# Designing a nanobody against a MucBP domain

The target is a MucBP domain-containing protein from Lactobacillaceae, and the sequence used may be just one domain of it. The site is a face of strands bordered by loops, mixing hydrophobic side chains with polar and acidic ones.

Target sequence: MEKGSVDVIYVDEHGNVLPGGDLTVVKDNVPVGESYSTTQKDFAGYTFVRMGTGSADVSGKVTPGTQHVIYVYSKNLDPVPEIKRGTVTVVYVDE

Starting nanobody (VHH): QVQLQESGGGLVQAGGSLRLSCAASGSIFRILDTDWDRQAPGKQRELVATINILGRTNYADSVKGRFTISRDNAKNTVYLQMNSLKPEDTAVYYCNAFAFIGFGGFDRYWGQGTQVTVSS

Here is the predicted structure of the unmutated complex.
């Protein structure tokens, strides 16, 4: 193909899309060899961990087909909420 | 694991039509794109058509205007409608999908292929 596309998505380690991290088109059916770039985003309650296995480079040149740039985040451990009477506390465990 | 099963291949005369299907099953939680590739005997595999999760499509120049890729999300199936077939379209057609594999990672899964033969 003479054309290619690039998109970006922001997920946690379980493959869930972060709020505000839904797949976004960066380049749509543009000539192969066109430059593209993407940006790491900040998500409240999450920490960037790595690019996902299978991700395209954060910036580079468009290739045929679709390149997916995949930012992976880990959910921060929540502090234990202040106890209210009868409240159930949820504790998150990350790797 | 994602399993992909192609169907709809066969023998057809030049000028004819076929519709290929690619049914996805297994761990189909997140598929970012699905492609059709083809490989003719003695040639390199080439990308024919792609459809992404947003429904955007792209085609090889050699098939543009003749082939249409589409998706039925209710059936987890991607189709390739092939019209105005030429002997040059003779190949094994492979469905492949870029899908979640855990730990925020993705990889490409391939079907076993379906033969399309176009006679003159």
């Amino acid at each position: 193909m003479e054309k290619g596309s690039v998109d970006v998505i922001y997920v946690d380690e379980h493959g869930n899309v972060l709020p505000g991290g839904d797949l976004t088109v960066v380049k749509d059916n543009v000539p192969v060899g066109e430059s593209y770039s993407t940006t790491q985003k900040d998500f409240a309650g999450y920490t960037f961990v790595r690019m996902g296995t299978g991700s395209a480079d954060v910036s580079g040149k468009v290739t045929p087909g679709t390149q997916h740039v995949i930012y992976v985040y880990s959910k921060n451990l929540d502090p234990v909420p202040e106890i209210k009477r009868g409240t159930v506390t949820v504790v998150y465990v990350d790797e | 694991q994602v399993q992909l099963q192609e169907s709809g291949g066969g023998l057809v005369q030049a000028g004819g039509s076929l519709r290929l299907s690619c049914a996805a099953s297994g761990s189909i939680f997140r598929i970012l794109d699905t492609d059709w590739d083809r490989q003719a005997p003695g040639k390199q595999r080439e990308l024919v058509a792609t459809i992404n999760i947003l429904g955007r499509t792209n085609y090889a120049d050699s098939v543009k205007g003749r082939f249409t890729i589409s998706r039925d999300n209710a059936k987890n199936t991607v189709y390739l409608q092939m019209n105005s077939l030429k002997p040059e379209d003779t190949a094994v057609y492979y469905c492949n999908a870029f899908a979640f594999i855990g730990f925020g990672g993705f990889d490409r899964y391939w079907g076993q292929g379906t033969q399309v033969t176009v006679s003159s």

Numbering runs sequentially along each chain, not by an antibody scheme. The target's strands contribute I9, V11, D28, H68 and I70, and its loops include E13 to V17, D22, L23 and T53.

Each step makes substitutions in the template, the best nanobody so far, and is compared with it. Residues belong to the nanobody unless marked as the target's. Nothing here is measured: the structures and effects on binding are a prediction model's presumably sensible estimates.

## The strand face and the loop beside it

Step 1. What do L32K and F106R do together?

Prediction: They greatly diminish binding, and the template stays. In the template, CDR1's L32 rests on target I9 and H68, while CDR3's F106 covers target I70 and hydrogen-bonds, backbone to backbone, with target T53. The variant cannot be placed reliably. Burying charges on this largely hydrophobic surface is probably costly, though the two substitutions cannot be separated.

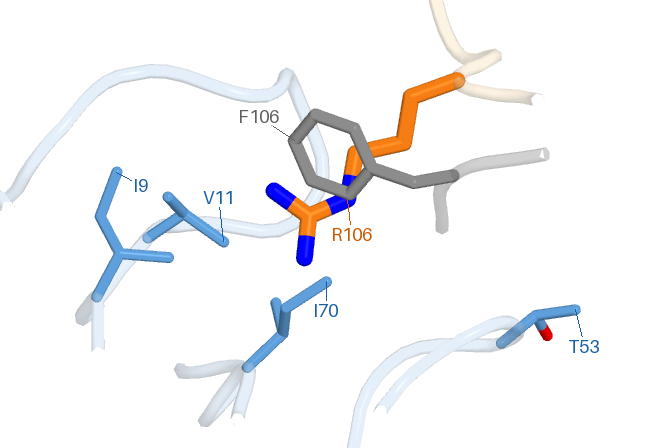
F106R overlaid on the template's pose near target I9, V11, T53 and I70, with the old side chain gray, the new one orange and target residues blue. Dashes in these pictures mark polar contacts in a single prediction; the text goes by what most predictions agree on, which may be fewer bonds.

Step 2. How does I53R in CDR2 fare?

Prediction: It is expected to help, and the variant becomes the template. I53 lies against target L23. Arginine keeps that contact and adds a salt bridge to target D22, a plausible source of the gain: its long stem suits the leucine and its charged tip the aspartate. Elsewhere, N52 meets target L23 and N58 hydrogen-bonds to target D28, while R30 leaves target V17.

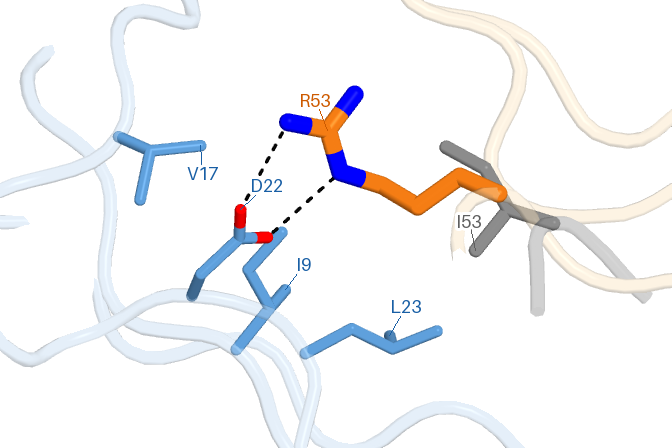
I53R beside target V17, D22 and L23.

## Contacts across the CDRs

Step 3. What follows from T50N, R53I, F98T and I101Q?

Prediction: The variant scores far below the template and is dropped. It has no dependable modelled pose. T50 and I101 only graze the target, but R53I removes the charge that pairs with target D22, and F98T removes a ring lying on target G54, H68 and I70. Those two are the likelier causes.

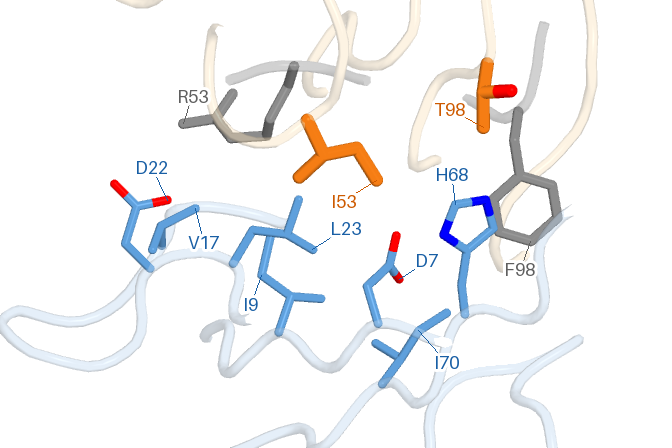
R53I and F98T with target D22, L23, H68 and I70.

Step 4. Is there room for L32F, N52Y, G102L and F106W?

Prediction: The effect is strongly negative, so none is kept. Each enlarges a side chain: L32 at target I9 and H68, N52 at target L23, G102 near target E13, and F106 at target I70. Crowding is a possible cause, but with no trustworthy pose it cannot be located.

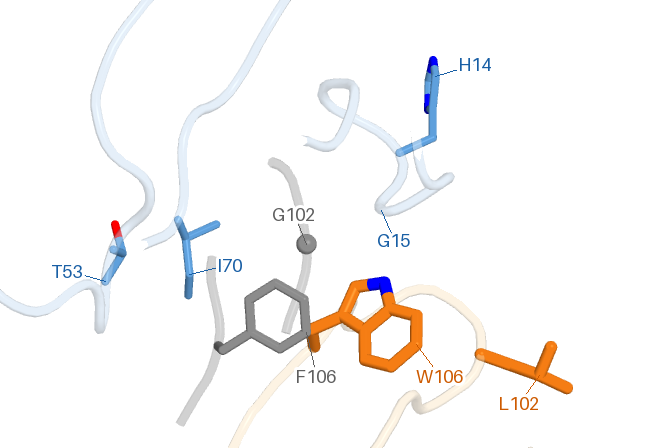
F106W and G102L overlaid on the template's pose, near target H14, G15, T53 and I70.

Step 5. What about R56L, Y59D, F106S and R108Y?

Prediction: This is expected to be a much weaker binder, and the template stands. The model finds no convincing placement. Leucine cannot replace R56's salt bridge to target D28, and serine offers little of the cover F106 gives target I70. Y59 and R108 are marginal contacts, so the other two substitutions seem more suspect.

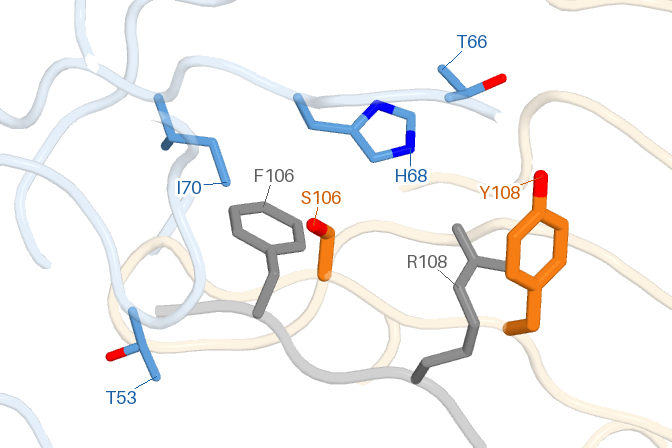
F106S and R108Y near target T53, T66, H68 and I70.

Step 6. How do N52S, F100Q, G102A and R108Y compare with the template?

Prediction: They score far below it and are discarded. F100 normally lies over target H14 and G15, and N52 against target L23, while G102 and R108 only brush the surface. Losing a flat ring over the target's glycine may matter, as may stiffening CDR3 at G102. The variant's pose is too uncertain to tell.

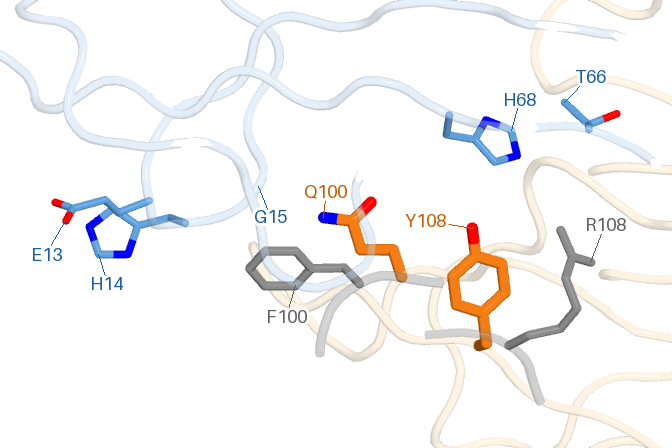
R108Y and F100Q overlaid on the template's pose, near target H14, G15, T66 and H68.

Step 7. What is the effect of D33E with L54Y?

Prediction: The pair is expected to hurt badly and is not adopted. D33 touches and hydrogen-bonds to target H68, and L54 meets target L23. Glutamate lengthens the first side chain, and tyrosine puts a bulky ring in place of the second. No reliable complex emerges to show whether either fits poorly.

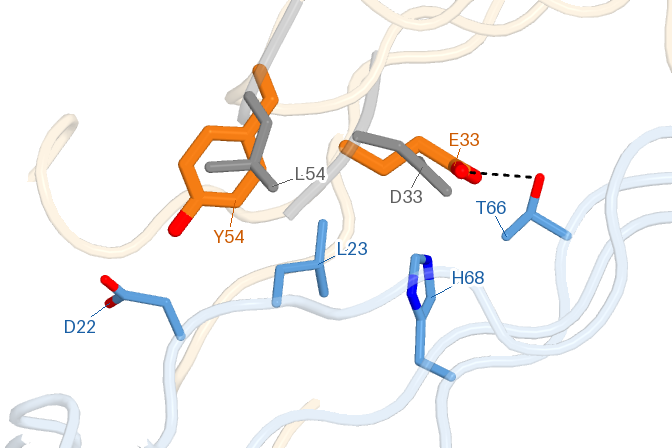
D33E and L54Y with target D22, L23, T66 and H68.

Step 8. What happens with R53Y and R108H?

Prediction: Binding is greatly diminished, leaving the template in place. The model cannot settle on a pose. Tyrosine might still cover target L23, but it cannot form a salt bridge with target D22. That loss probably matters more than changing R108, which only skims target T66 and H68.

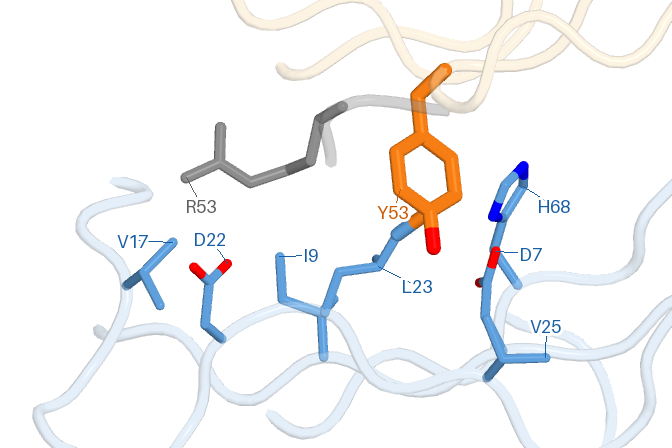
R53Y with target I9, V17, D22 and L23.

## Around target H68 and I70

Step 9. What comes of pairing D33E with F106W?

Prediction: The pair boosts binding and is carried forward. W106 keeps the contact with target I70 and the backbone bond to target T53, and its larger ring also reaches target V11. E33 still touches target H68, but now hydrogen-bonds to target T66 and sits close to the like charge of target D7. F98 loses target G54, and F103 loses its backbone bond to target E13.

Wider hydrophobic cover is a plausible benefit, though neither substitution is tested alone. Both appear in earlier rejected variants (steps 4 and 7), so a poor combination need not condemn each member.

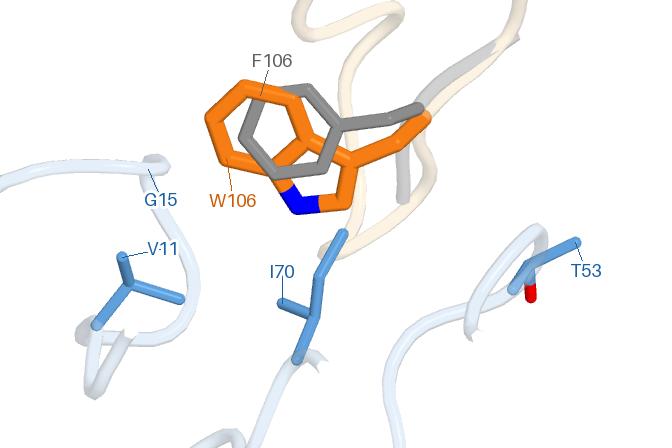
F106W beside target V11, G15, T53 and I70.

Step 10. Where do R30N, E33S, L54I and A99L lead?

Prediction: The effect is positive, and all four enter the template. S33 hydrogen-bonds to target H68 and removes the negative charge near target D7, which likely relieves repulsion. N30 bonds to the backbone of target G15, replacing R30's bonds to target H14 and N16, and F29 settles against target G15 and N16. I54 keeps the contact with target L23, although N52 loses it. Position 99 has no lasting target contact before or after. The credit belongs to the group.

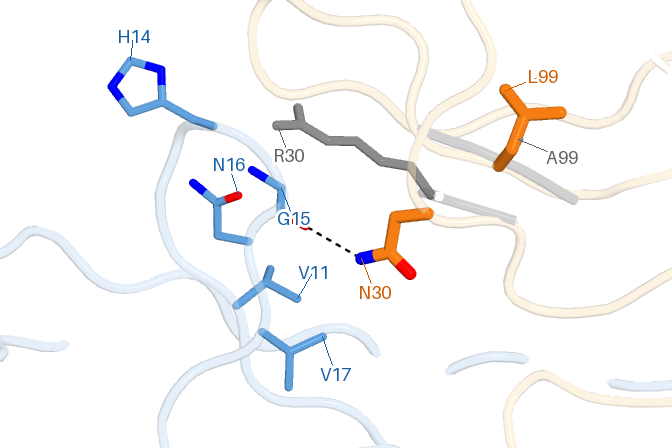
R30N and A99L near target H14, G15, N16 and V17.

Step 11. What do L32I and W106H change?

Prediction: They score far below the template, which is retained. I32 still meets target I9, H68 and I70. The smaller, more polar H106, however, loses tryptophan's hold on target V11, G15 and I70 and the backbone bond to target T53. The nanobody shifts, with F100 moving onto target V11 and I70 and F29 leaving its loop. This suggests that W106 helps anchor the pose.

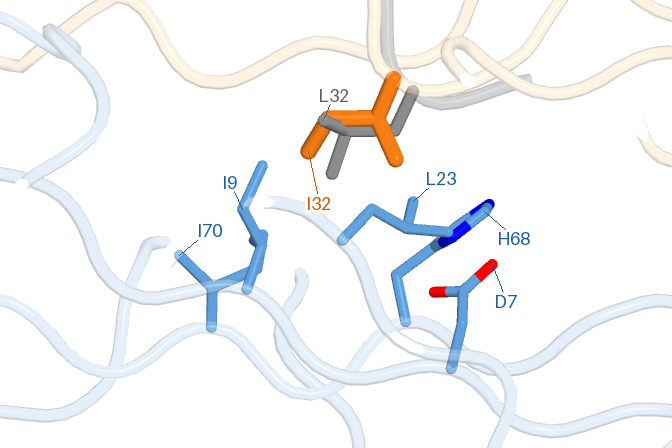
L32I with target I9, L23, H68 and I70.

## Individual side chains at the strands and the D22 loop

Step 12. How does F98W fare by itself?

Prediction: It is expected to hurt substantially and is set aside. Tryptophan keeps phenylalanine's contacts with target H68 and I70 and adds target G54, but G104 loses its backbone bond to target T53. The larger ring may push CDR3 out of position, outweighing the added contact.

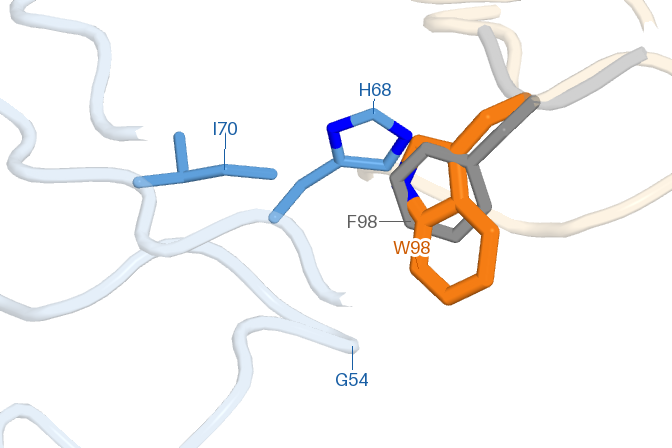
F98W against target G54, H68 and I70.

Step 13. What does R53I do alone?

Prediction: It sharply diminishes binding, so R53 stays. Isoleucine still touches target L23, and F98 gains contact with target G54, but the salt bridge to target D22 is gone. Together with step 2, this argues that the positive charge is what makes arginine valuable here.

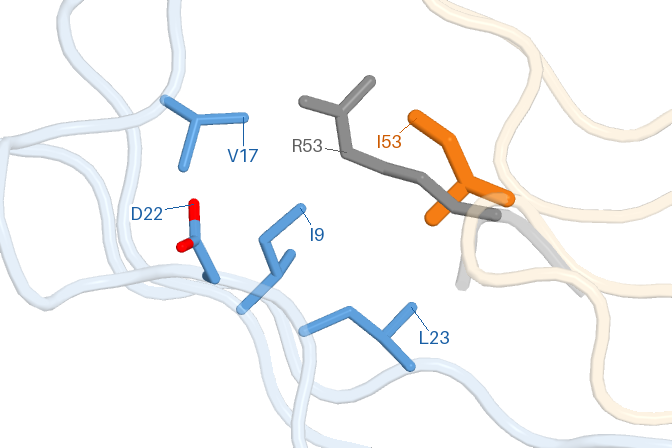
R53I beside target V17, D22 and L23.

Step 14. And F98T alone?

Prediction: The effect is strongly negative, and F98 remains. Threonine reaches target H68 but not I70. F29 also leaves target G15 and N16, and G104 again loses its bond to target T53. Since both a larger and a smaller residue score poorly, phenylalanine appears well sized for this space.

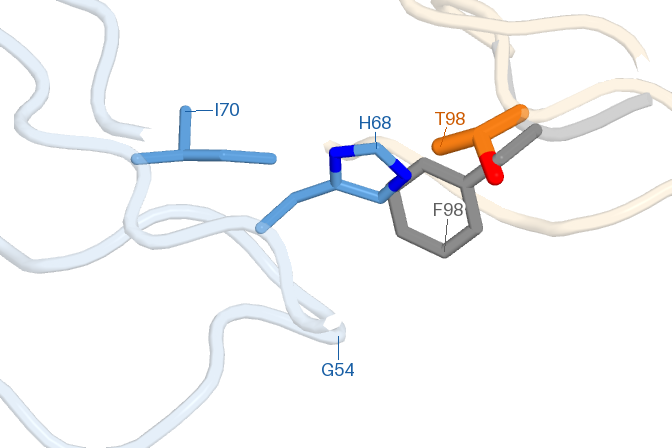
F98T near target G54, H68 and I70.

Step 15. What does L32I do on its own?

Prediction: It scores below the template and is not kept. Isoleucine retains target I9, H68 and I70, and both it and N52 gain contact with target L23, so the contacts do not explain the decline. Branching close to the backbone may fit less comfortably. The drop is milder than in step 11, suggesting that W106H adds harm there.

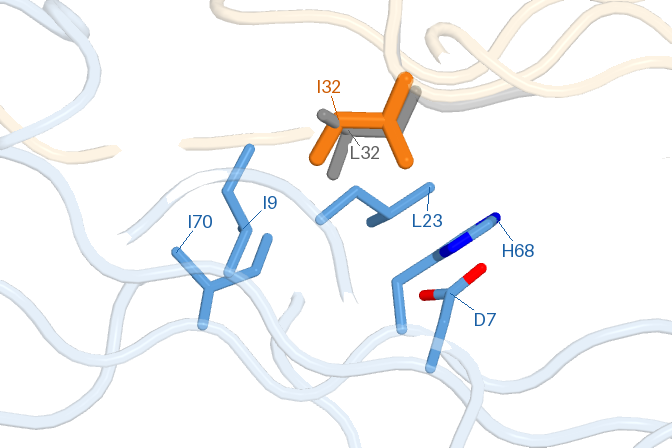
L32I among target I9, L23, H68 and I70.

## CDR1 and the edges of the site

Step 16. What does the hydroxyl of F29Y bring?

Prediction: Binding is essentially unchanged, and the template keeps F29. Tyrosine lies on target G15 and N16 as phenylalanine does, and adds a hydrogen bond to target N16. That bond may merely replace one with water.

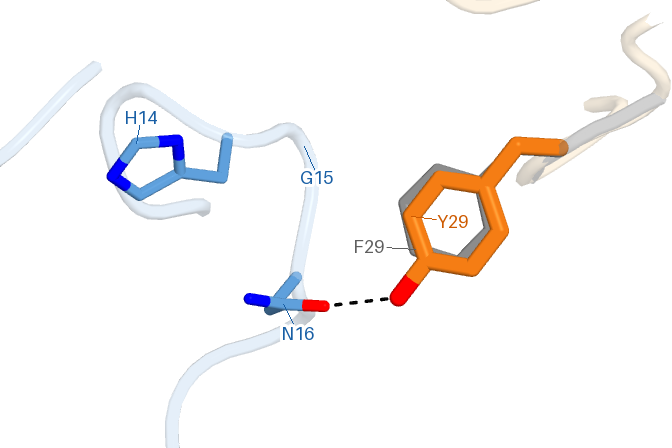
F29Y beside target H14, G15 and N16.

Step 17. How do F29L, N30S, N52R and R56E work together?

Prediction: The variant is expected to be a far weaker binder and is rejected. R52 gains much over the marginal N52: salt bridges to target D7 and D28, a hydrogen bond to target S5 and contact with target V25. But E56 turns a salt bridge with target D28 into a like-charge encounter. L29 and S30 keep only a faint touch on the loop around target G15, and G104 loses its bond to target T53. These losses seem to outweigh the gains, leaving the merit of N52R alone unknown.

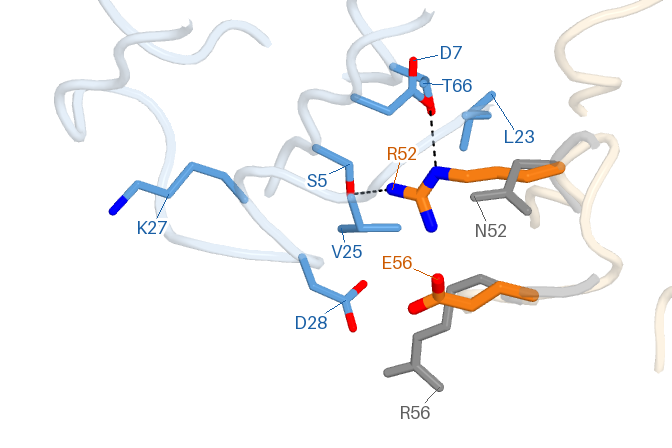
N52R and R56E with target S5, D7, V25 and D28.

Step 18. What results from L32I, I54V, F98M and G105L?

Prediction: The set scores far below the template and goes no further. No credible pose is found. L32I is already unfavorable alone, V54 offers less surface to target L23, and flexible M98 replaces the ring on target H68 and I70. L105 adds bulk where glycine grazes target T53. Hydrophobic character alone does not seem sufficient.

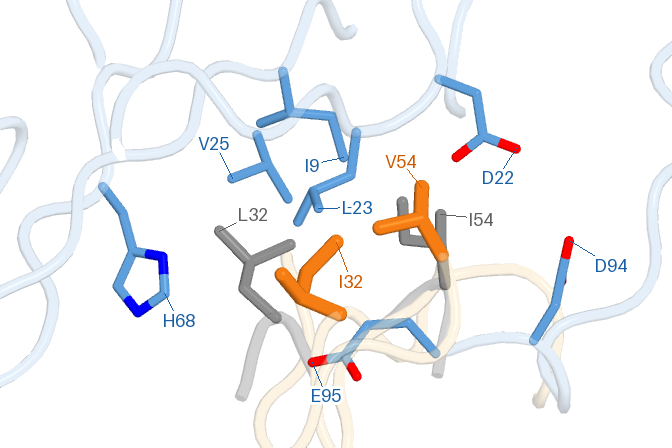
L32I and I54V near target I9, L23, V25 and H68.

Step 19. What is the outcome of F29L with L32T?

Prediction: They are expected to hurt considerably, and the template holds. L29 loses the ring's contacts with target G15 and N16. The shorter, polar T32 keeps target H68 but gives up target I9 and I70, while N52 picks up target L23. CDR1 thus loosens on both loop and strands, which probably explains the decline.

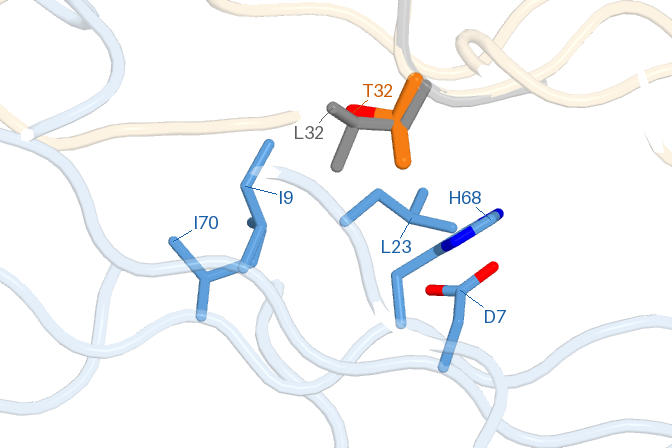
L32T with target I9, L23, H68 and I70.

## The whole interface

The best design is the template from step 10, carrying R30N, D33S, I53R, L54I, A99L and F106W. It scores far above the starting nanobody, and its predicted interface is confident.

Final nanobody: QVQLQESGGGLVQAGGSLRLSCAASGSIFNILSTDWDRQAPGKQRELVATINRIGRTNYADSVKGRFTISRDNAKNTVYLQMNSLKPEDTAVYYCNAFLFIGFGGWDRYWGQGTQVTVSS

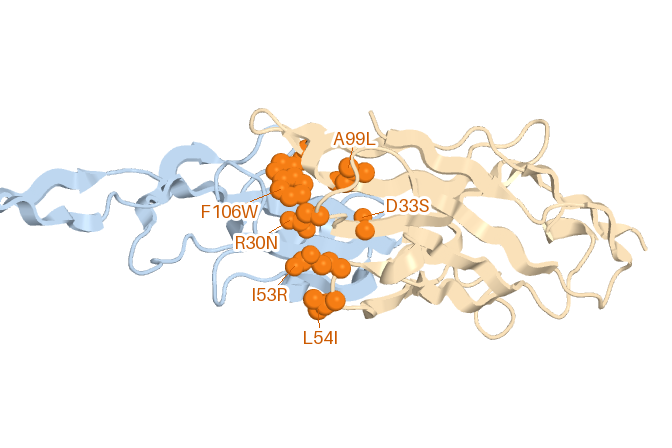
The final complex, with the target pale blue, the nanobody pale orange and side chains that differ from the start as orange spheres.

The predictions favor closely fitted hydrophobic side chains over target I9, V11, H68 and I70: leucine at nanobody position 32, phenylalanine at 98 and tryptophan at 106. They also favor keeping the backbone bonds from G104 and W106 to target T53.

At the acidic edge, they favor R53 reaching target D22 across L23, with I54 alongside and R56 paired with target D28. The loop around target G15 is served by the rings of F29 (or tyrosine) and F100 and by a hydrogen bond from N30. A small, neutral S33 suits target H68. The support for positions 30, 33, 54, 56, 100 and 106 comes only from combined substitutions and modelled contacts.

The predictions argue against removing the charge at 53, enlarging or shrinking F98, and swapping L32 for isoleucine. Less directly, they discourage polar or charged residues on the hydrophobic face and acidic ones near target D7 or D28. Extra contacts are not expected to help if they disturb those already holding the nanobody in place.